The target is a bacterial protein containing a polymerase nucleotidyl transferase domain. Its sequence: MEYEPIFTEPGFHDIKFEDFENIFVNPFDNPNRRKFLFENFKKLWYKLEKMGADFEIWIDGSFMTEKTEPKDIDMAILHTPEQINRLSSEKKEILKYLFANPQGTKSRCCCDVYFIPNIHPAEMNYWKNWFGYSRNKQPRGIAKLFIHA

The site is a mostly helical surface where charged side chains surround an isoleucine and a tyrosine. The starting design is a 73-residue, three-helix minibinder: NKLEKLTKKLIKLVFDVARKYRDQPELPPEIKKELKKMVTKEYKKFRKEHPEEDPKEIDKKLELVLDIIDILF

Predicted complex (target, then binder):
């Protein structure tokens, strides 16, 4: 059975981090799982905020539906390779730790992450075609959040 | 220089510990505390052994390693 999307309009919905809990957690009658996912997403968010680079975050999957107990948060984290290349070697190693082997981040932060460069329109179209549709090819709204350096 | 060599050694140790616990959903808080304590002790020892080194530079490196621990743990 496929759950109804939280956003009735397909495509990108710009979400402020401070509104996240009120959109994706608090409206649910039994929000314990979603609150757990949000607390763990915050761990990843705060790590990204400390890097000093811009990130664009797309959220998709069952988390964007009325499913009360999704297992994790499916996301793409878009980065600018030029900004990443200018980071200190230590911060580059932190990003490699977080995203080169994504299973650790999934286990630690409940975030199933594709970490992708935002530089090629064809590659961006590829990721848009993966995000924004259910397994049954039904369009869904995608949450879009942004971390500014 | 000797300060840089110590700093690289300690950063490697911090990442080695982080990789050991990579698959756990939560790290024991005592490991983070002990790691910070050990790093602080190493820079305090270095300061005593190297009076020729600028204390401001030593403190900058200590803060760098402590920040990495806070991000990873």
């Amino acid at each position: 059975m496929e759950y109804e999307p939280i956003f009735t309009e397909p495509g990108f919905h710009d979400i402020k981090f401070e509104d996240f809990e009120n959109i994706f957690v608090n409206p649910f009658d039994n929000p314990n799982r979603r609150k757990f996912l949000f607390e763990n997403f915050k761990k990843l968010w705060y790590k990204l905020e400390k890097m000093g680079a811009d990130f664009e975050i797309w959220i998709d999957g069952s988390f964007m539906t009325e499913k009360t107990e999704p297992k994790d948060i499916d996301m793409a984290i878009l980065h600018t390779p030029e900004q990443i290349n200018r980071l200190s070697s230590e911060k580059k190693e932190i990003l490699k730790y977080l995203f080169a082997n994504p299973q650790g981040t999934k286990s630690r932060c409940c975030c199933d992450v594709y970490f992708i460069p935002n530089i090629h329109p064809a590659e961006m179209n590829y990721w848009k075609n993966w995000f924004g549709y259910s397994r049954n090819k039904q369009p869904r709204g995608i949450a879009k959040l942004f971390i500014h350096a | 220089n000797k300060l840089e060599k110590l700093t690289k050694k300690l950063i490697k140790l911090v990442f080695d510990v982080a990789r050991k616990y990579r698959d756990q959903p939560e790290l024991p808080p005592e490991i983070k505390k002990e790691l910070k304590k050990m790093v602080t002790k190493e820079y305090k020892k270095f300061r005593k052994e190297h009076p020729e080194e600028d204390p401001k530079e030593i403190d900058k490196k200590l803060e760098l390693v402590l920040d990495i621990i806070d991000i990873l743990f």

Binder helix 1 lies along target E90, E93, I94 and Y97, the following loop reaches target R108, and helix 3 extends the interface to target K47 and K50. All structures and binding outcomes here are computed, not measured. Each variant is made from the running best, initially the starting design, and compared with it. Substitutions always refer to the binder.

How would you describe the impact of I71T on binding?

Prediction: Negative, most likely. In helix 3, I71 rests against target K47, K50, M51 and I94. Threonine is smaller and more polar, so it may fill that space less well. The variant has no reliably modelled pose and is set aside.

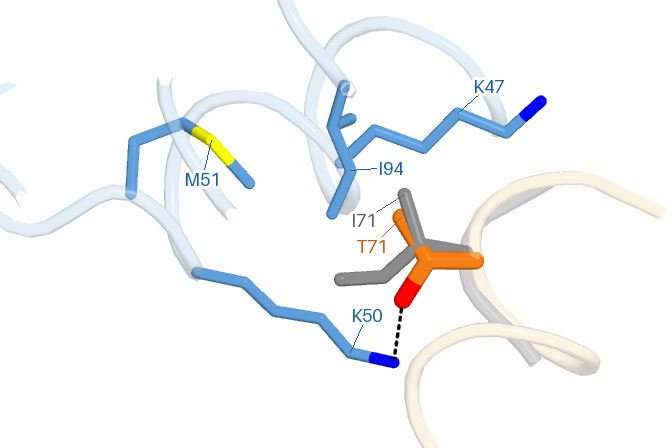
I71T, with the old side chain in gray, the new one in orange, and target K47, K50, M51 and I94 in blue. Here and below, any dashes link polar atoms that lie close in one sampled model; the description keeps to bonds found in a majority of the models.

Is the E26W/L72M variant predicted to bind the target more strongly?

Prediction: No, it appears to bind far more weakly. L72 in helix 3 covers target I94 and Y97, while E26 in helix 2 only grazes target K43. Flexible methionine may fit the hydrophobic patch less well, but the pose is uncertain and the bulky tryptophan could also be responsible.

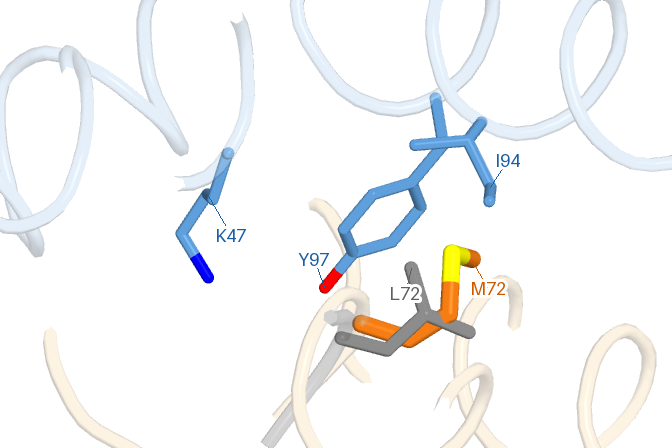
L72M beside target K47, I94 and Y97.

What's the binding verdict on F15N/D23Q?

Prediction: Unfavorable, with weaker binding expected. F15 in helix 1 lies against target E93 and I94, whereas loop residue D23 hardly reaches target S107. Trading an aromatic ring for a small amide plausibly costs nonpolar contact, though neither substitution is tested alone and no dependable pose emerges.

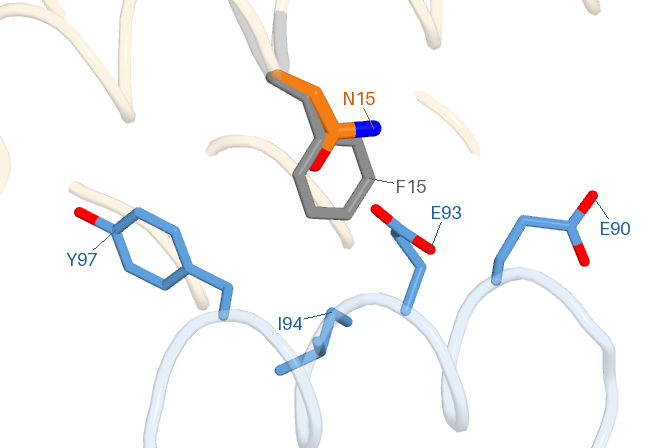
F15N laid onto the starting pose, near target E90, E93, I94 and Y97.

How does predicted affinity change with F15L/Q24R/L72P?

Prediction: It falls sharply. F15 and L72 both touch target I94, and loop residue Q24 makes a backbone hydrogen bond with target R108. Leucine offers less surface than phenylalanine, and proline may distort the end of helix 3. The variant cannot be placed reliably, so the cause stays open.

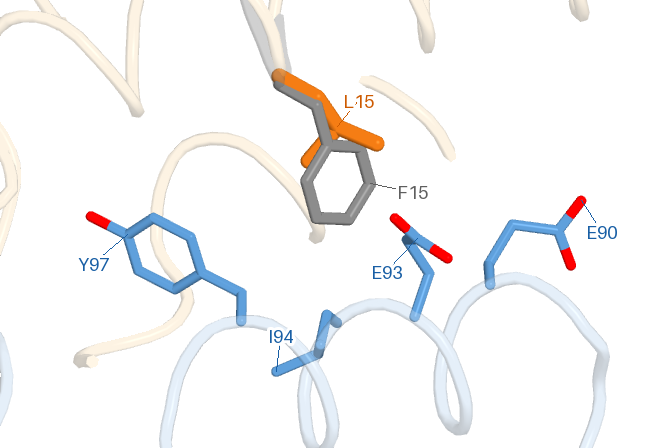
F15L superimposed on the starting pose, with target E90, E93, I94 and Y97.

What's the binding outcome of I11V/A18P/E26N?

Prediction: A large reduction in modelled binding. In helix 1, I11 touches target E90, and A18 sits against target Y97 with a backbone hydrogen bond. E26 is peripheral. Proline lacks the amide hydrogen a helix relies on, making A18P a reasonable suspect, but it is not isolated and the new contacts are uncertain.

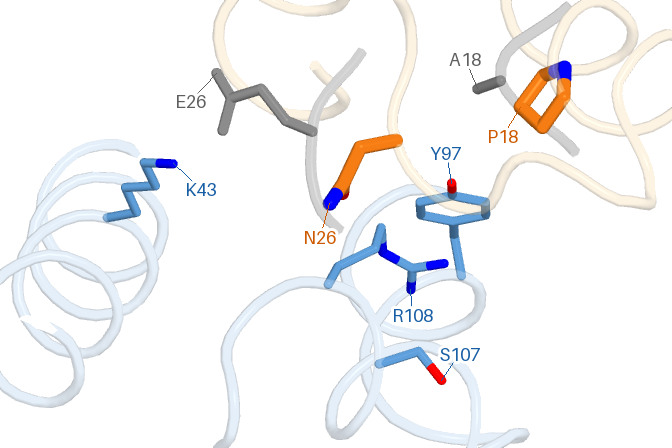
A18P and E26N with target K43, Y97, S107 and R108.

How would you describe the impact of I11V/I68L on binding?

Prediction: Strongly negative, most likely. I11 and I68 meet target E90 from helices 1 and 3. Both substitutions remain hydrophobic, yet no convincing pose results. Shortening one side chain while moving the branch of the other may spoil a close fit.

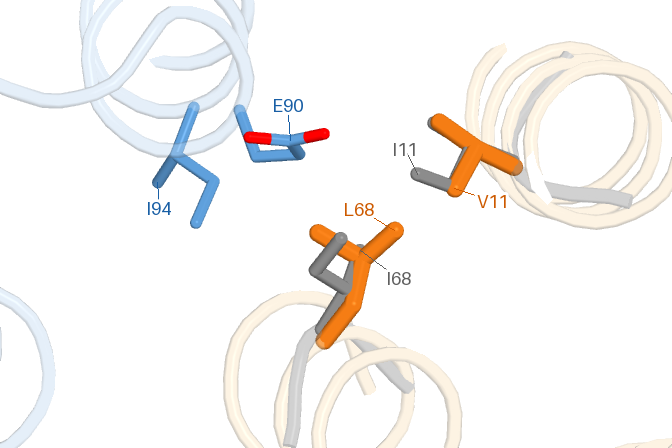
I11V and I68L near target E90 and I94.

Is the R19S variant predicted to bind the target more strongly?

Prediction: No, it appears to bind much more weakly. R19 in helix 1 forms a salt bridge with target E93 and lies against target Y97. Serine is probably too short to reach either, although the new pose is unresolved. The starting design remains the running best.

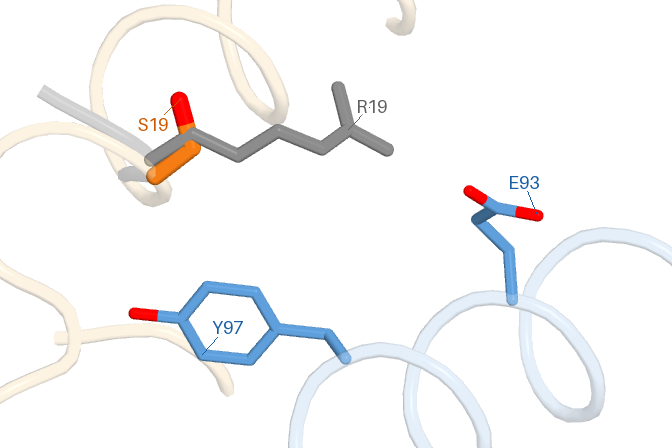
R19S laid onto the starting pose, beside target E93 and Y97.

What's the binding verdict on P28D/I71T?

Prediction: Favorable, with stronger binding expected. P28 in helix 2 has no lasting target contact, but D28 forms a salt bridge with target R108. T71 still touches target K47 and I94, gives up target M51, and hydrogen bonds to target K50. Elsewhere, binder D67 gains a salt bridge with that lysine, and binder Q24 loses its backbone bond to target R108.

Since I71T alone does worse, P28D appears to tip the balance, perhaps by anchoring the binder through complementary charge. This variant becomes the running best.

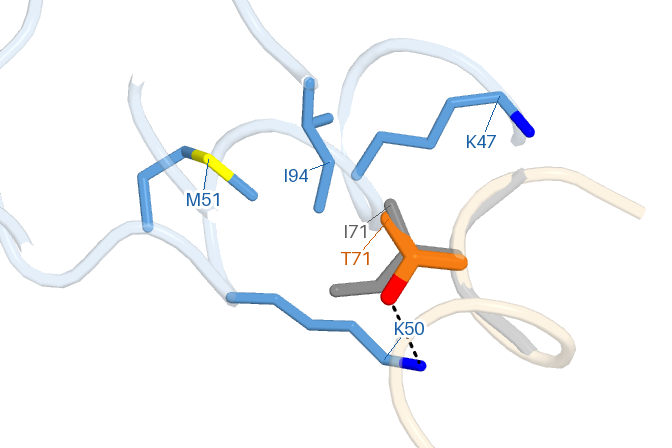
I71T among target K47, K50, M51 and I94.

How does predicted affinity change with R19Y?

Prediction: It holds steady. In the running best, R19 touches target Y97 but no longer pairs with target E93. Tyrosine preserves the ring contact, suggesting that either large side chain can serve. Binder R22 loses contact with target G104, and the substitution is not kept.

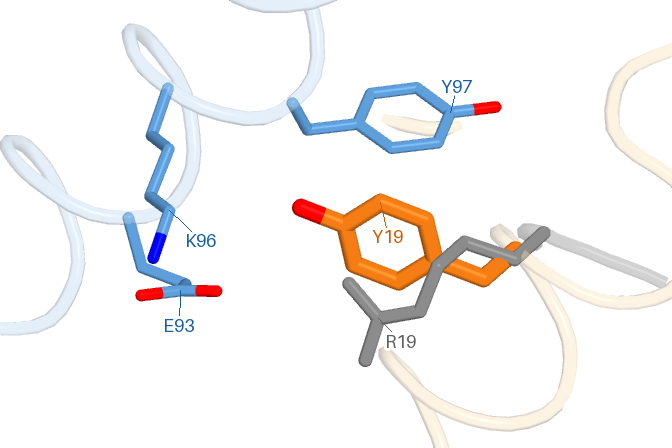
R19Y with target E93, K96 and Y97.

What's the binding outcome of R22M?

Prediction: A large reduction in expected binding. Loop residue R22 rests on target Y97 and G104 and makes a backbone hydrogen bond with target R108. In this sequence, the loop may depend on arginine's reach or charge, but there is no trustworthy methionine pose to check this against.

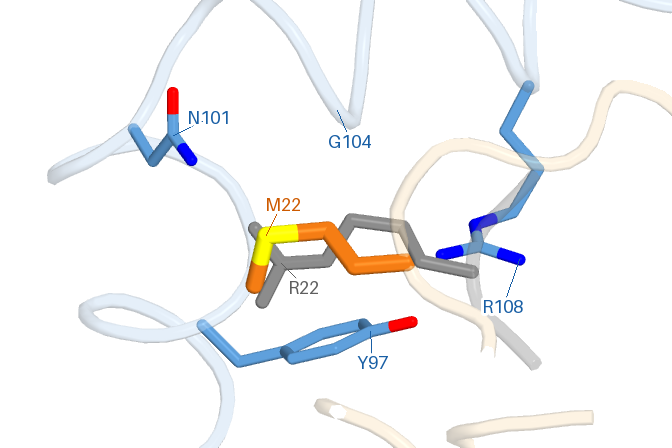
R22M near target Y97, N101, G104 and R108.

How would you describe the impact of L64Y/D67S/I68F on binding?

Prediction: Very negative, most likely. Along helix 3, L64 skims target E90, I68 presses against it, and D67 pairs with target K50. Serine removes the charge, and two aromatic rings may crowd the surface. Either could explain why the variant finds no clear pose.

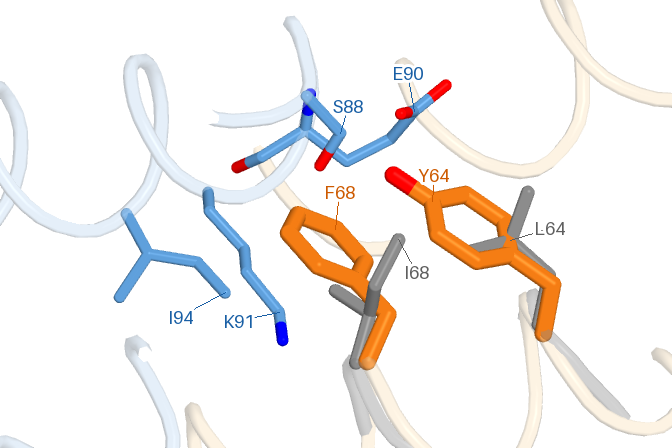
L64Y and I68F overlaid on the earlier pose, with target S88, E90, K91 and I94.

Is the Y21N variant predicted to bind the target more strongly?

Prediction: No, it appears comparable. At the end of helix 1, Y21 only brushes target R108, while N21 makes a backbone hydrogen bond with it. The ring seems dispensable, but the added bond brings no evident gain, and the running best is unchanged.

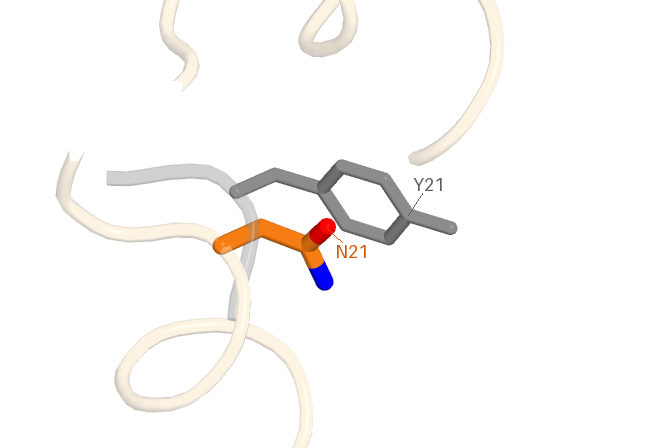
Y21N, with no target residue close enough to be drawn.

What's the binding verdict on R19Y/R22M/Q24H?

Prediction: Highly favorable, with much stronger binding expected. Y19 keeps the contact with target Y97 and adds a hydrogen bond to target E93. M22 also lies on target Y97, touches target N101 in place of G104, and retains the backbone bond to target R108. H24, like Q24, scarcely meets that arginine.

An aromatic ring and a flexible nonpolar chain plausibly suit the target's tyrosine. Yet R19Y alone is neutral and R22M alone is very harmful, so the gain seems to depend on the combination or on H24, whose contacts do not explain it. All three substitutions enter the running best.

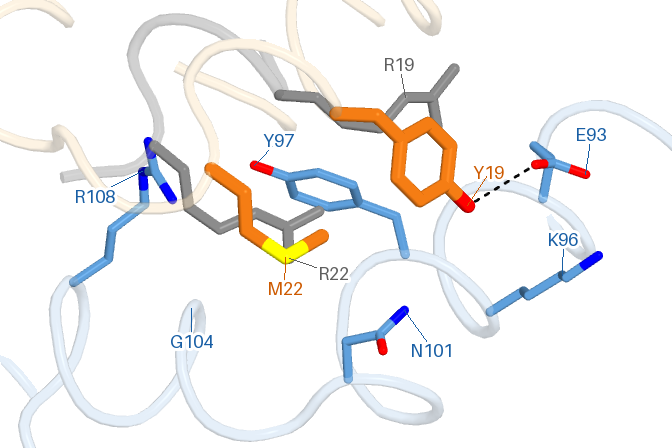
R19Y and R22M with target E93, K96, Y97, N101, G104 and R108.

How does predicted affinity change with Y21L/M22L/D28E?

Prediction: It falls steeply. L21 has no stable contact, while L22 still touches target Y97 and N101. Both positions lose their backbone bonds to target R108, and binder P25 loses contact with it too. E28 keeps the salt bridge, and binder L72 gains contact with target I94. The likely cost is a looser hold around the arginine, though no single substitution can be blamed.

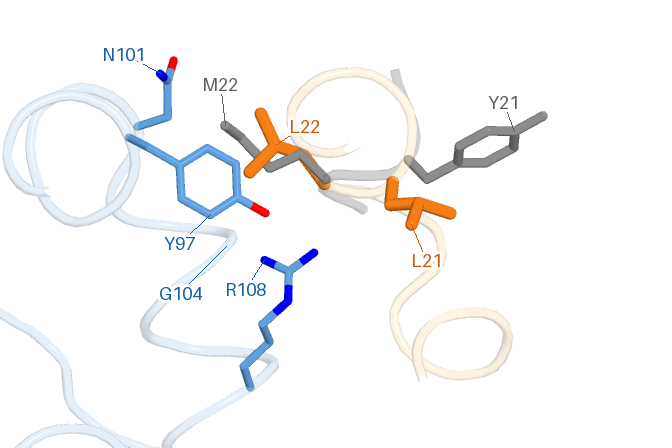
Y21L and M22L beside target Y97, N101, G104 and R108.

What's the binding outcome of Y21N on the current running best?

Prediction: An improvement in modelled binding. Here both Y21 and N21 make a backbone hydrogen bond with target R108, so the contacts do not explain the gain. Asparagine often suits helix ends and may better accommodate the altered loop, which would fit its neutral result earlier. N21 is carried forward.

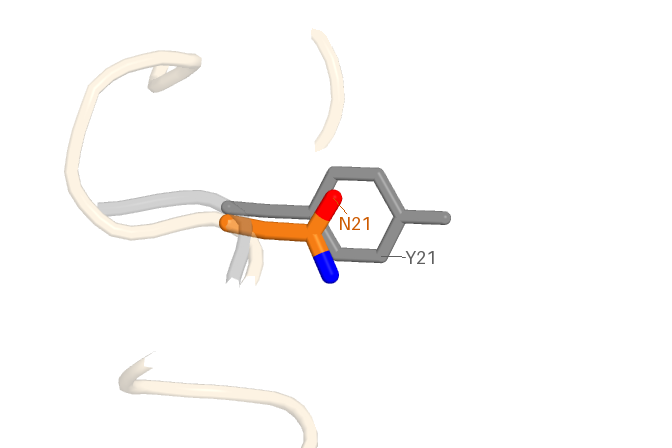
Y21N, with no target residue near enough to show.

How would you describe the impact of D67S/L72I on binding?

Prediction: Strongly negative, most likely. S67 loses the salt bridge to target K50, and binder T71 loses its hydrogen bond to the same lysine. I72 touches target Y97 as leucine does. This points toward the lost polar contacts, although an effect of isoleucine's shape cannot be excluded.

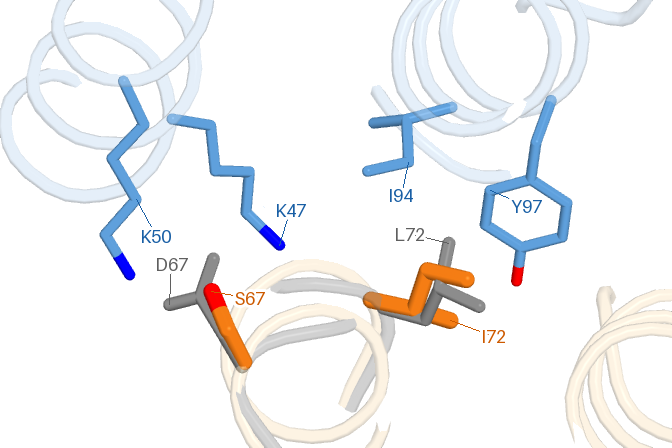
D67S and L72I with target K47, K50, I94 and Y97.

Is the I11V/P25E/D67T variant predicted to bind the target more strongly?

Prediction: No, it appears to bind far more weakly. Binder I11, P25 and D67 contact target E90, R108 and K50, respectively. The substitutions trim a hydrophobic side chain, remove a rigid proline at the start of helix 2, and take away the lysine's acidic partner. Any could matter, and the resulting pose is unreliable.

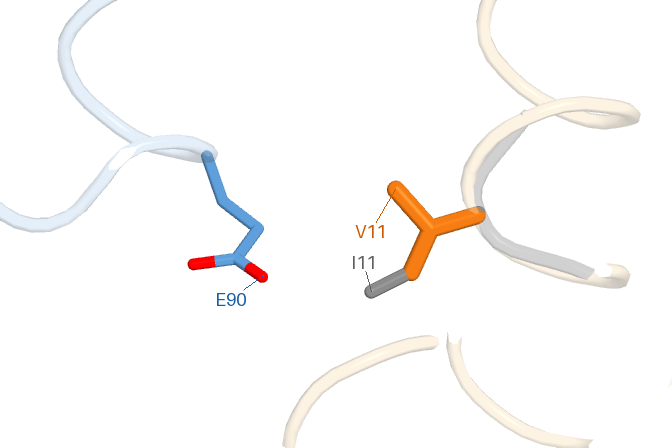
I11V laid onto the earlier pose, next to target E90.

What's the binding verdict on N21Q/D70Y?

Prediction: Very unfavorable, with much weaker binding expected. N21 has a backbone bond to target R108, while D70 in helix 3 only grazes target K50. Glutamine might alter the turn, or tyrosine might remove helpful charge near the lysine. Without a settled pose, neither explanation is secure.

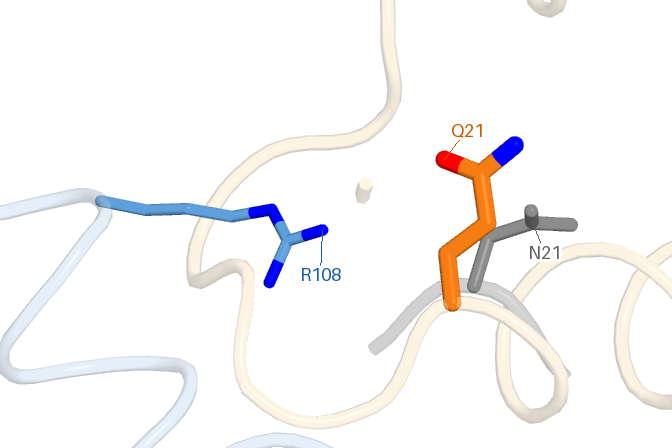
N21Q superimposed on the earlier pose, near target R108.

The overall best design carries R19Y/Y21N/R22M/Q24H/P28D/I71T. Its interface is confidently modelled, and it is predicted to bind far better than the starting design. Its sequence: NKLEKLTKKLIKLVFDVAYKNMDHPELDPEIKKELKKMVTKEYKKFRKEHPEEDPKEIDKKLELVLDIIDTLF

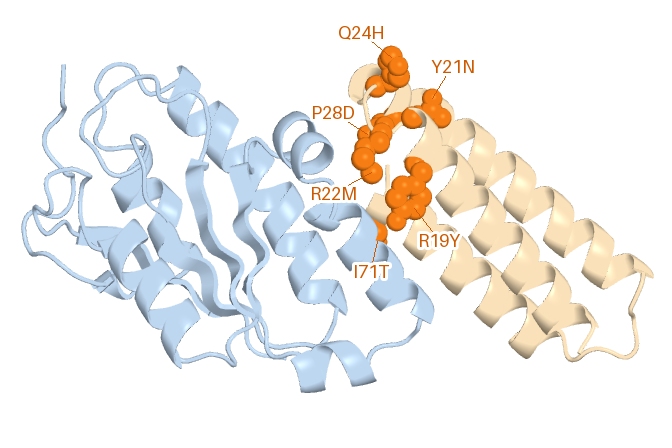
The whole final complex, with the target pale blue, the binder pale orange, and side chains that differ from the start as orange spheres.

The predictions favor a binder that covers target I94 and Y97 with nonpolar surface and places acidic partners at target K50 and R108. In the middle, binder F15, A18 and L72 supply that surface, while isoleucines at binder positions 11 and 68 fit against target E90. Binder position 19 seems to need a large side chain on target Y97, with tyrosine doing best in the company of M22 and H24.

On one flank, target R108 is held by the binder's acidic D28, contact from P25, and backbone bonds involving N21 and M22. On the other, target K50 meets the binder's acidic D67 and hydrogen-bonding T71.

The predictions disfavor serine at binder position 19, along with variants that put proline at 18 or 72, shrink 11 or 15, reshape 68, or remove the charge at 67, though most of that evidence comes from combined substitutions. They also favor keeping partners together: T71 with D28, and M22 with Y19 and H24, since I71T and R22M each lower predicted binding when made alone.